# Designing an antibody Fv against a RelE/StbE toxin

The target is an addiction module toxin of the RelE/StbE family, from Pseudomonadota. The binder, an antibody Fv, meets it along a helix near the N-terminus and at neighboring strands and loops.

Target sequence: MKLVWSRFALSDRDSIFSYIEAENPRAAVHVDEQIANAARRLLDFPDSGRPGRVAGTRELVIPRTSYVAAYLVDGDTVRILRVLHGAQMWPDEVTNDD

Starting design: VH: QVQLLESGGKLVKPGGSLRLSCAASGFTFSSYPMIWIRQAPGKGLEWISYITGILGNTIYADSLMGRFTISRDNAKNSLYLQMNSLRTEDTAVYYCARMSIVFSSGGLPELITDHWGQGTLVTVSS VL: DIVMTQSPLSLPVTPGEPASISCRSSQSLLDPYVISLLEWYLQKPGQSPQLLIYLGSNRYSGVPDRFSGSGSGTDFTLKISRVEAEDAGVYYCMQSLDNPLTFGGGTKVEIK

All structures and binding changes here are computed predictions, not measurements. Numbering runs sequentially along each chain. Binder residues carry VH or VL, and unmarked residues belong to the target.

## Step 1: VH N57L and VH M99E

Q: VH N57 (CDR-H2) rests on L10, and VH M99 (CDR-H3) grazes R7. Would these mutations be a gain or a loss for predicted binding?

A: A gain, and both carry forward. The leucine covers L10 and R13, while the glutamate forms a salt bridge with R7. Either may outweigh the contacts lost elsewhere, including VL N99's hydrogen bond to R7.

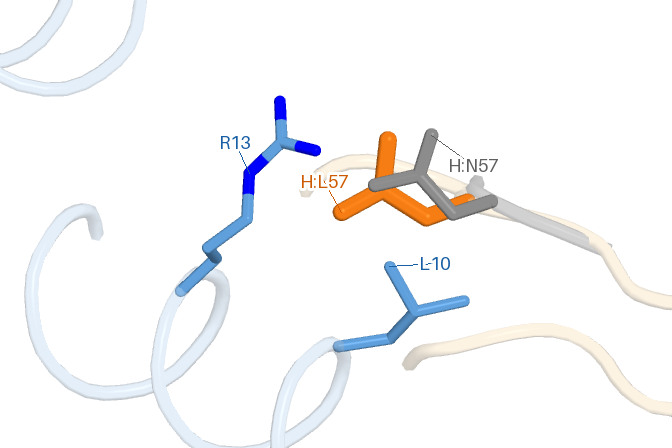
VH N57L beside L10 and R13, with the old side chain gray, the new one orange and target residues blue. Here and below, any dashes link polar atoms that lie close in one sampled model; the description keeps to bonds found in a majority of the models.

## Step 2: VH T52H and VH L55K

Q: In CDR-H2, VH T52 touches L10 and hydrogen-bonds to D14, while VH L55 lies against R13, D14 and F17. Would you expect these mutations to loosen the modelled hold?

A: Yes, it loosens greatly, and no reliable complex emerges. Histidine may crowd the threonine's spot, or lysine may clash with R13's positive charge.

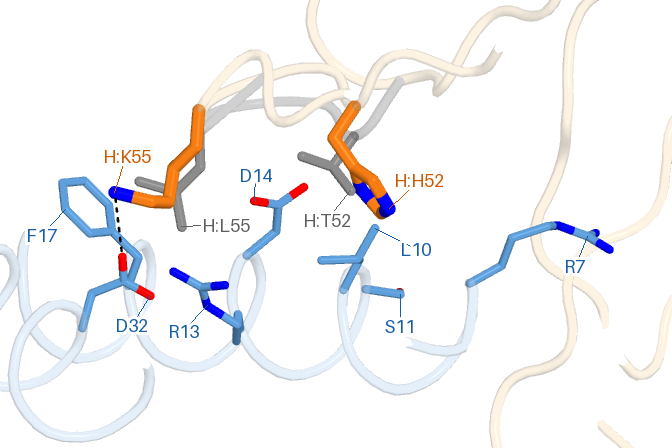
VH T52H and VH L55K near L10, R13, D14 and F17.

## Step 3: VH T52K and VH P109D

Q: VH T52 contacts L10 and D14, and the backbone of VH P109 (CDR-H3) hydrogen-bonds to R82. Is this variant predicted to bind less well than the running best?

A: Yes, far less well, with no dependable placement. Although lysine complements D14's charge, it may be too long, and removing proline may also slacken the loop.

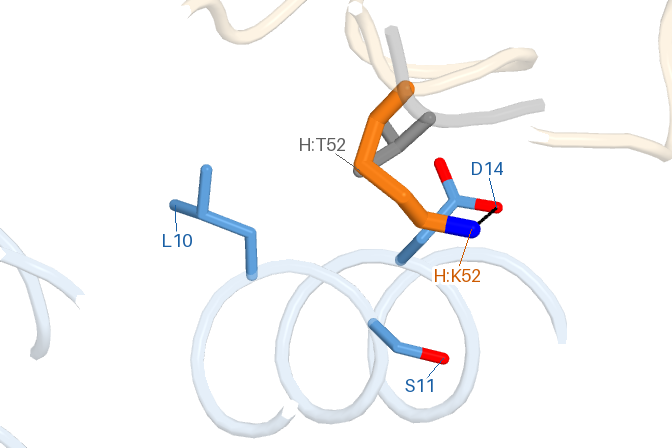
VH T52K near L10, S11 and D14.

## Step 4: VH Y50E, VH L55F and VH L111Y

Q: VH Y50 (CDR-H2) covers R7 and L10 and hydrogen-bonds to R7's backbone. VH L55 meets R13, D14 and F17, and VH L111 (CDR-H3) meets R7 and F8. How do these mutations change predicted binding?

A: They erode it severely, leaving the binder's position uncertain. Losing the tyrosine ring or replacing either leucine with a bulkier aromatic could be responsible.

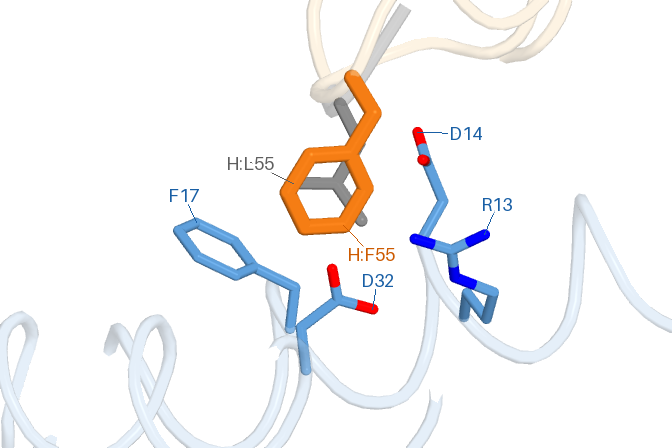
VH L55F near R13, D14, F17 and D32.

## Step 5: VH T52H, VH L55F and VH E110P

Q: VH T52 and VH L55 both contact D14, and VH E110 (CDR-H3) leans on F8. What's the computed binding verdict on replacing them?

A: Unfavorable: much weaker binding, without a trustworthy complex. Two rings may overfill the space beside the helix, or proline may distort CDR-H3.

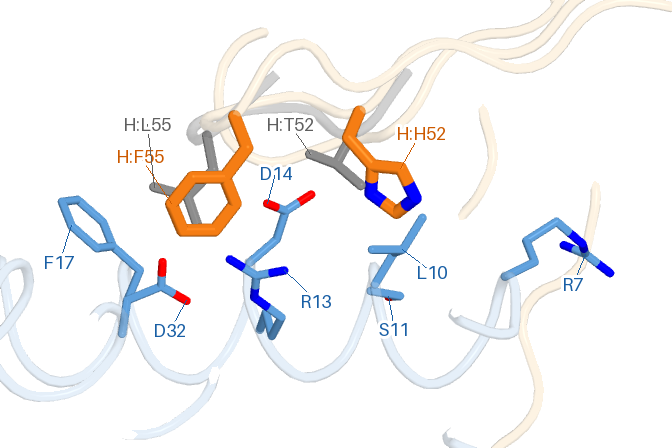
VH T52H and VH L55F near L10, R13, D14 and F17.

## Step 6: VH T52K and VH L108W

Q: VH T52 sits against L10 and D14, and VH L108 (CDR-H3) against L84. Is predicted binding gained or reduced?

A: Sharply reduced, and the model settles on no clear arrangement. Every variant enlarging VH T52 has fared this way, suggesting limited room, though each carries other mutations, here a bulky tryptophan.

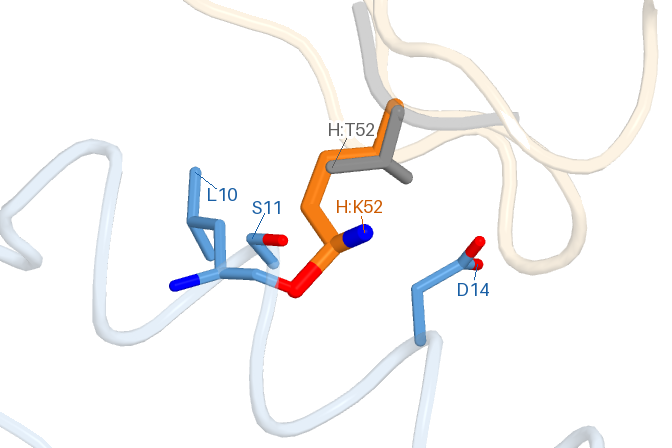
VH T52K beside L10, S11 and D14.

## Step 7: VH T58K and VL L101I

Q: VH T58 (CDR-H2) skims L10, and VL L101 (CDR-L3) presses on R7. Would this pair be a gain or a loss for modelled binding?

A: A loss. Both new residues keep the old contacts, while VH E99 adds packing with R7 and VL P32 with L81. The contacts do not explain the decline.

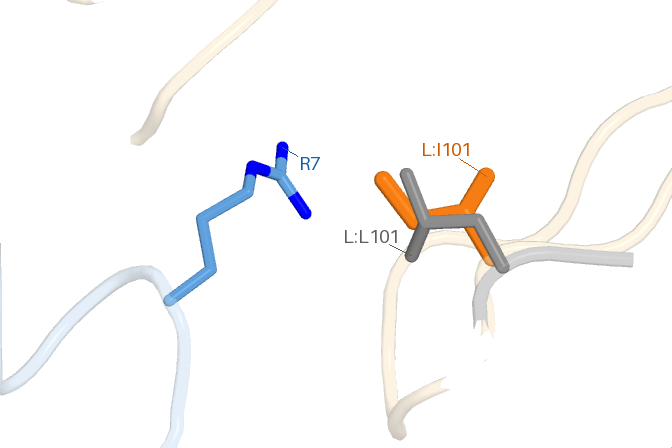
VL L101I beside R7.

## Step 8: VH I54V and VL P32I

Q: VH I54 (CDR-H2) touches D14 and F17, its backbone hydrogen-bonding to D14. VL P32 (CDR-L1) meets the target's V54 and T57. Would you expect these mutations to loosen the predicted hold?

A: No, they tighten it, and both join the running best. Valine retains the backbone bond and F17 contact, isoleucine reaches R82 and W90, and VH L108 picks up P91. Replacing the rigid proline may let CDR-L1 settle better, but neither mutation is tested alone.

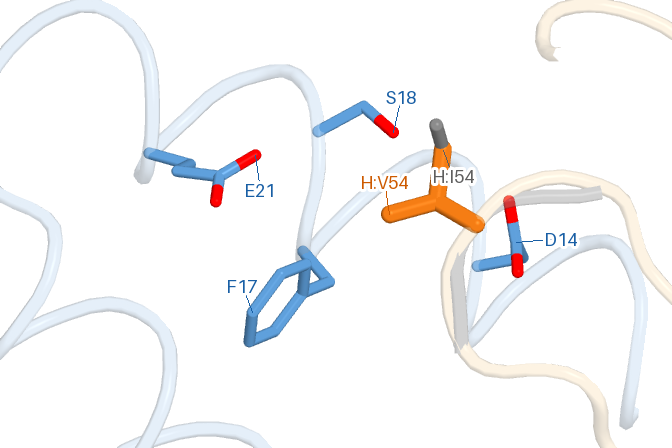
VH I54V near D14, F17, S18 and E21.

## Step 9: VL Y33F and VL D98L

Q: VL Y33 (CDR-L1) rests on L84, and VL D98 (CDR-L3) forms a salt bridge with R79. Is the variant predicted to bind less well than the running best?

A: No, about as well, so it is not kept. Phenylalanine contacts R53 and L84, leucine only brushes R79, and VH L108 leaves P91. The salt bridge may be dispensable, or offset by the ring's packing.

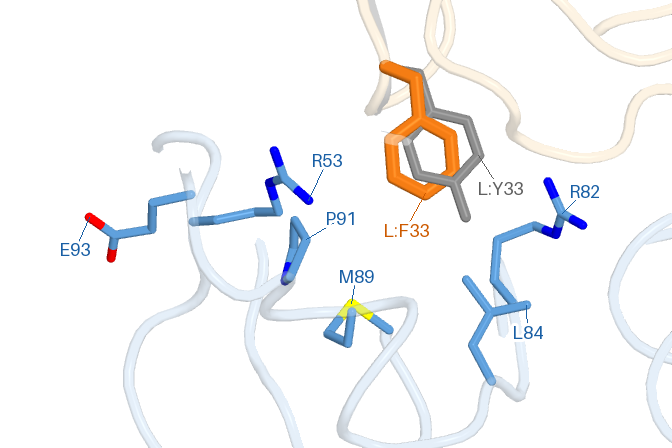
VL Y33F near R53, R82, L84 and M89.

## Step 10: VH L108I, VH E110Y and VL N99E

Q: VH L108 touches P91, VH E110 grazes F8 and R82, and VL N99 (CDR-L3) lightly meets W5, S6 and R7. How do these mutations change computed binding?

A: They boost it, and all three carry forward. The glutamate contacts S6 and R7, hydrogen-bonds to R7's backbone and forms a salt bridge with R79. Tyrosine lies against F8, a plausible aromatic pairing, while isoleucine makes only glancing contacts. VH P109 also gains L84, and VH L111 a backbone hydrogen bond to R7. The credit cannot be divided.

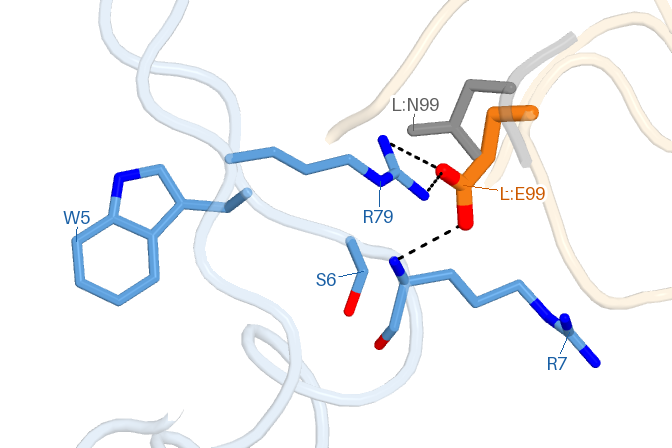
VL N99E near W5, S6, R7 and R79.

## Step 11: VH T52S and VL Y33F

Q: VH T52 contacts L10 and D14. VL Y33 now lies against M89 and W90, hydrogen-bonding to M89's backbone. What's the predicted binding verdict?

A: Indifferent: no real change, and the running best stands. Serine loses L10 but keeps the D14 hydrogen bond, so a small hydroxyl side chain seems sufficient. Phenylalanine gives up its hydrogen bond and meets R53, L84 and M89. New contacts from VH Y50 and VH I108 may compensate.

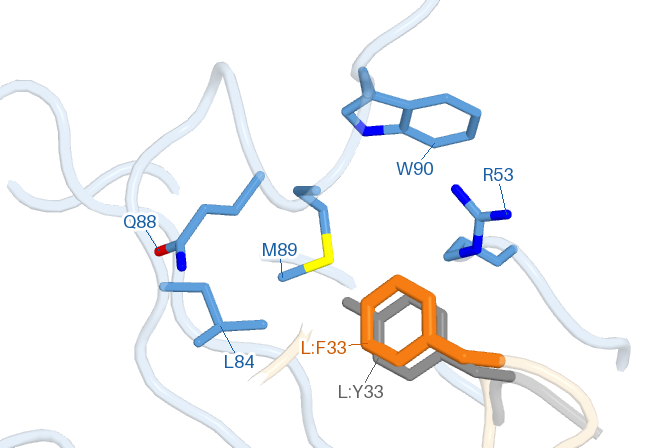
VL Y33F near R53, L84, M89 and W90.

## Step 12: VL L37T and VL D98Y

Q: VL L37 (CDR-L1) touches F8, and VL D98 pairs with R79. Is modelled binding gained or reduced?

A: Neither; it's essentially unchanged, and the pair is set aside. Threonine still reaches F8, and tyrosine rests on R79. Both salt bridges to R79 disappear, including VL E99's, suggesting they contribute little.

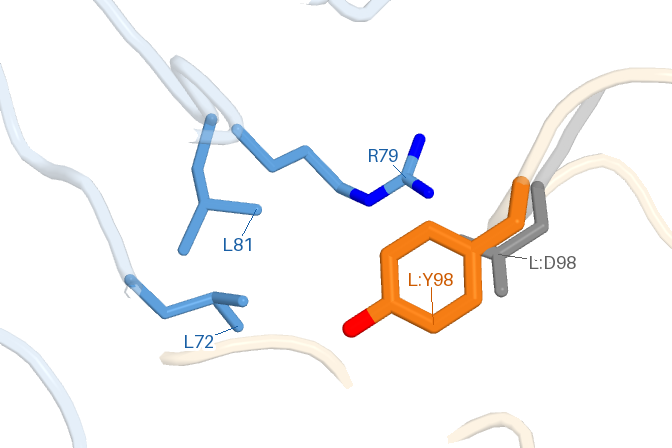
VL D98Y near L72, R79 and L81.

## Step 13: VH L111N and VL D98A

Q: VH L111 contacts R7, F8 and S11, and VL D98 bridges to R79. Would these mutations be a gain or a loss for predicted binding?

A: Neither one, so the running best stays. Asparagine keeps F8 and the backbone bond to R7, and hydrogen-bonds to S11, perhaps making up for lost packing. Alanine makes no lasting contact, and both R79 bridges again vanish.

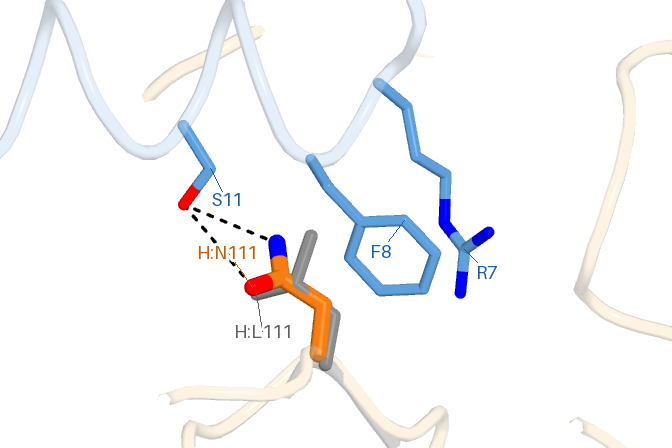
VH L111N near R7, F8 and S11.

## Step 14: VH V54I, VL D98E and VL E99N

Q: VH V54 meets D14 and F17, VL D98 pairs with R79, and VL E99 engages S6, R7 and R79. Would you expect these mutations to loosen the computed hold?

A: No, the hold is about the same, and none is adopted. Isoleucine matches valine's contacts, the new glutamate finds no steady partner, and asparagine only skims W5, S6 and R7. These two reversions hint that the earlier gains owed more to their companion mutations.

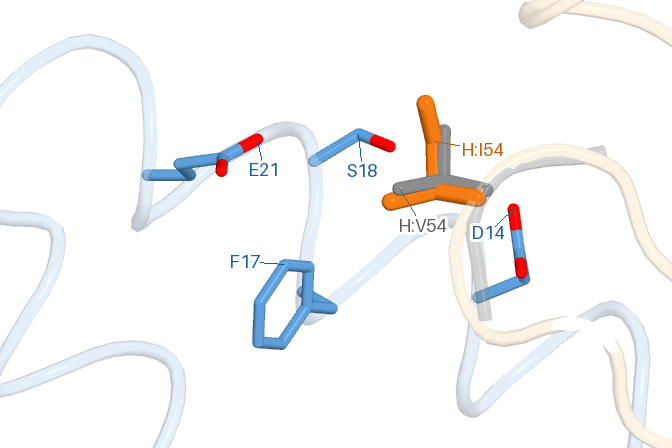
VH V54I near D14, F17, S18 and E21.

## Step 15: VH L55Q, VH L111V and VL E99Y

Q: VH L55 covers R13, D14 and F17, VH L111 covers R7, F8 and S11, and VL E99 engages S6, R7 and R79. Is this variant predicted to bind less well than the running best?

A: Yes, less well. Glutamine adds hydrogen bonds to D32 and D14's backbone but leaves R13. Valine loses S11, and tyrosine trades its position's contacts for V4. Lost packing may outweigh the new bonds, though no single culprit is isolated.

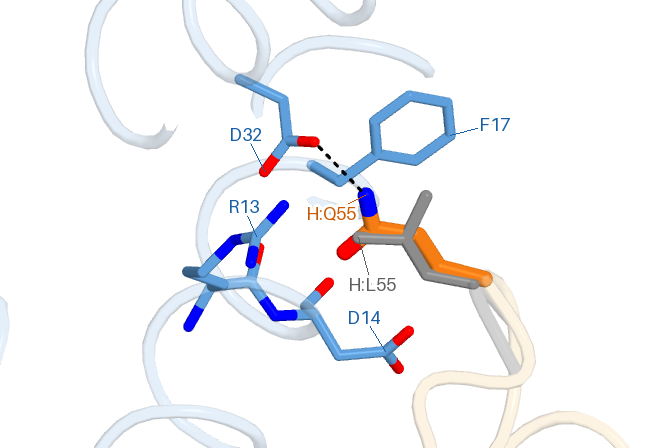
VH L55Q near R13, D14, F17 and D32.

## The resulting design

The best design overall comes from step 10. It carries VH I54V, N57L, M99E, L108I and E110Y, plus VL P32I and N99E. It is predicted to bind far better than the start, with a confidently modelled interface.

Final design: VH: QVQLLESGGKLVKPGGSLRLSCAASGFTFSSYPMIWIRQAPGKGLEWISYITGVLGLTIYADSLMGRFTISRDNAKNSLYLQMNSLRTEDTAVYYCARESIVFSSGGIPYLITDHWGQGTLVTVSS VL: DIVMTQSPLSLPVTPGEPASISCRSSQSLLDIYVISLLEWYLQKPGQSPQLLIYLGSNRYSGVPDRFSGSGSGTDFTLKISRVEAEDAGVYYCMQSLDEPLTFGGGTKVEIK

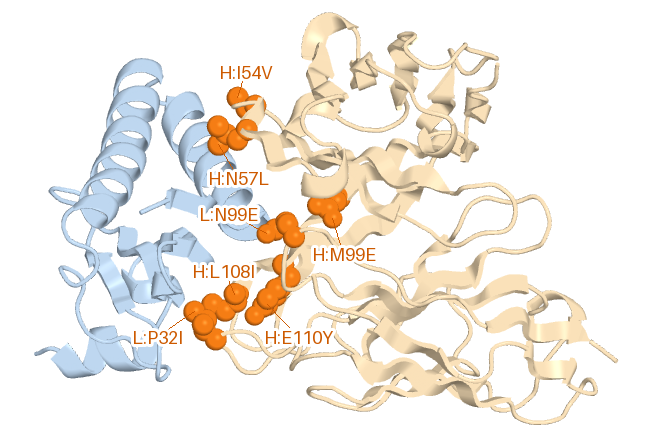
The whole final complex, target pale blue and binder pale orange, with side chains differing from the start as orange spheres.

## What this target wants

The predictions favor a binder centered on the helix from R7 to F17. R7 takes an acidic partner at VH 99, packing from VH Y50 and VL L101, and hydrogen bonds from both chains. L10, R13 and F17 suit aliphatic side chains at VH 54, 55, 57 and 59, while D14 suits threonine or serine at VH 52.

F8 is covered by VH Y110, VL L37 and VH L111, where asparagine also appears tolerated. VH P109 holds R82 through its backbone, with VL I32 and VL Y33 lining the nearby target loops. Salt bridges to R79 look optional.

The predictions argue most against large residues at VH 52 and against lysine, phenylalanine or glutamine at VH 55, although each was tried only alongside other mutations.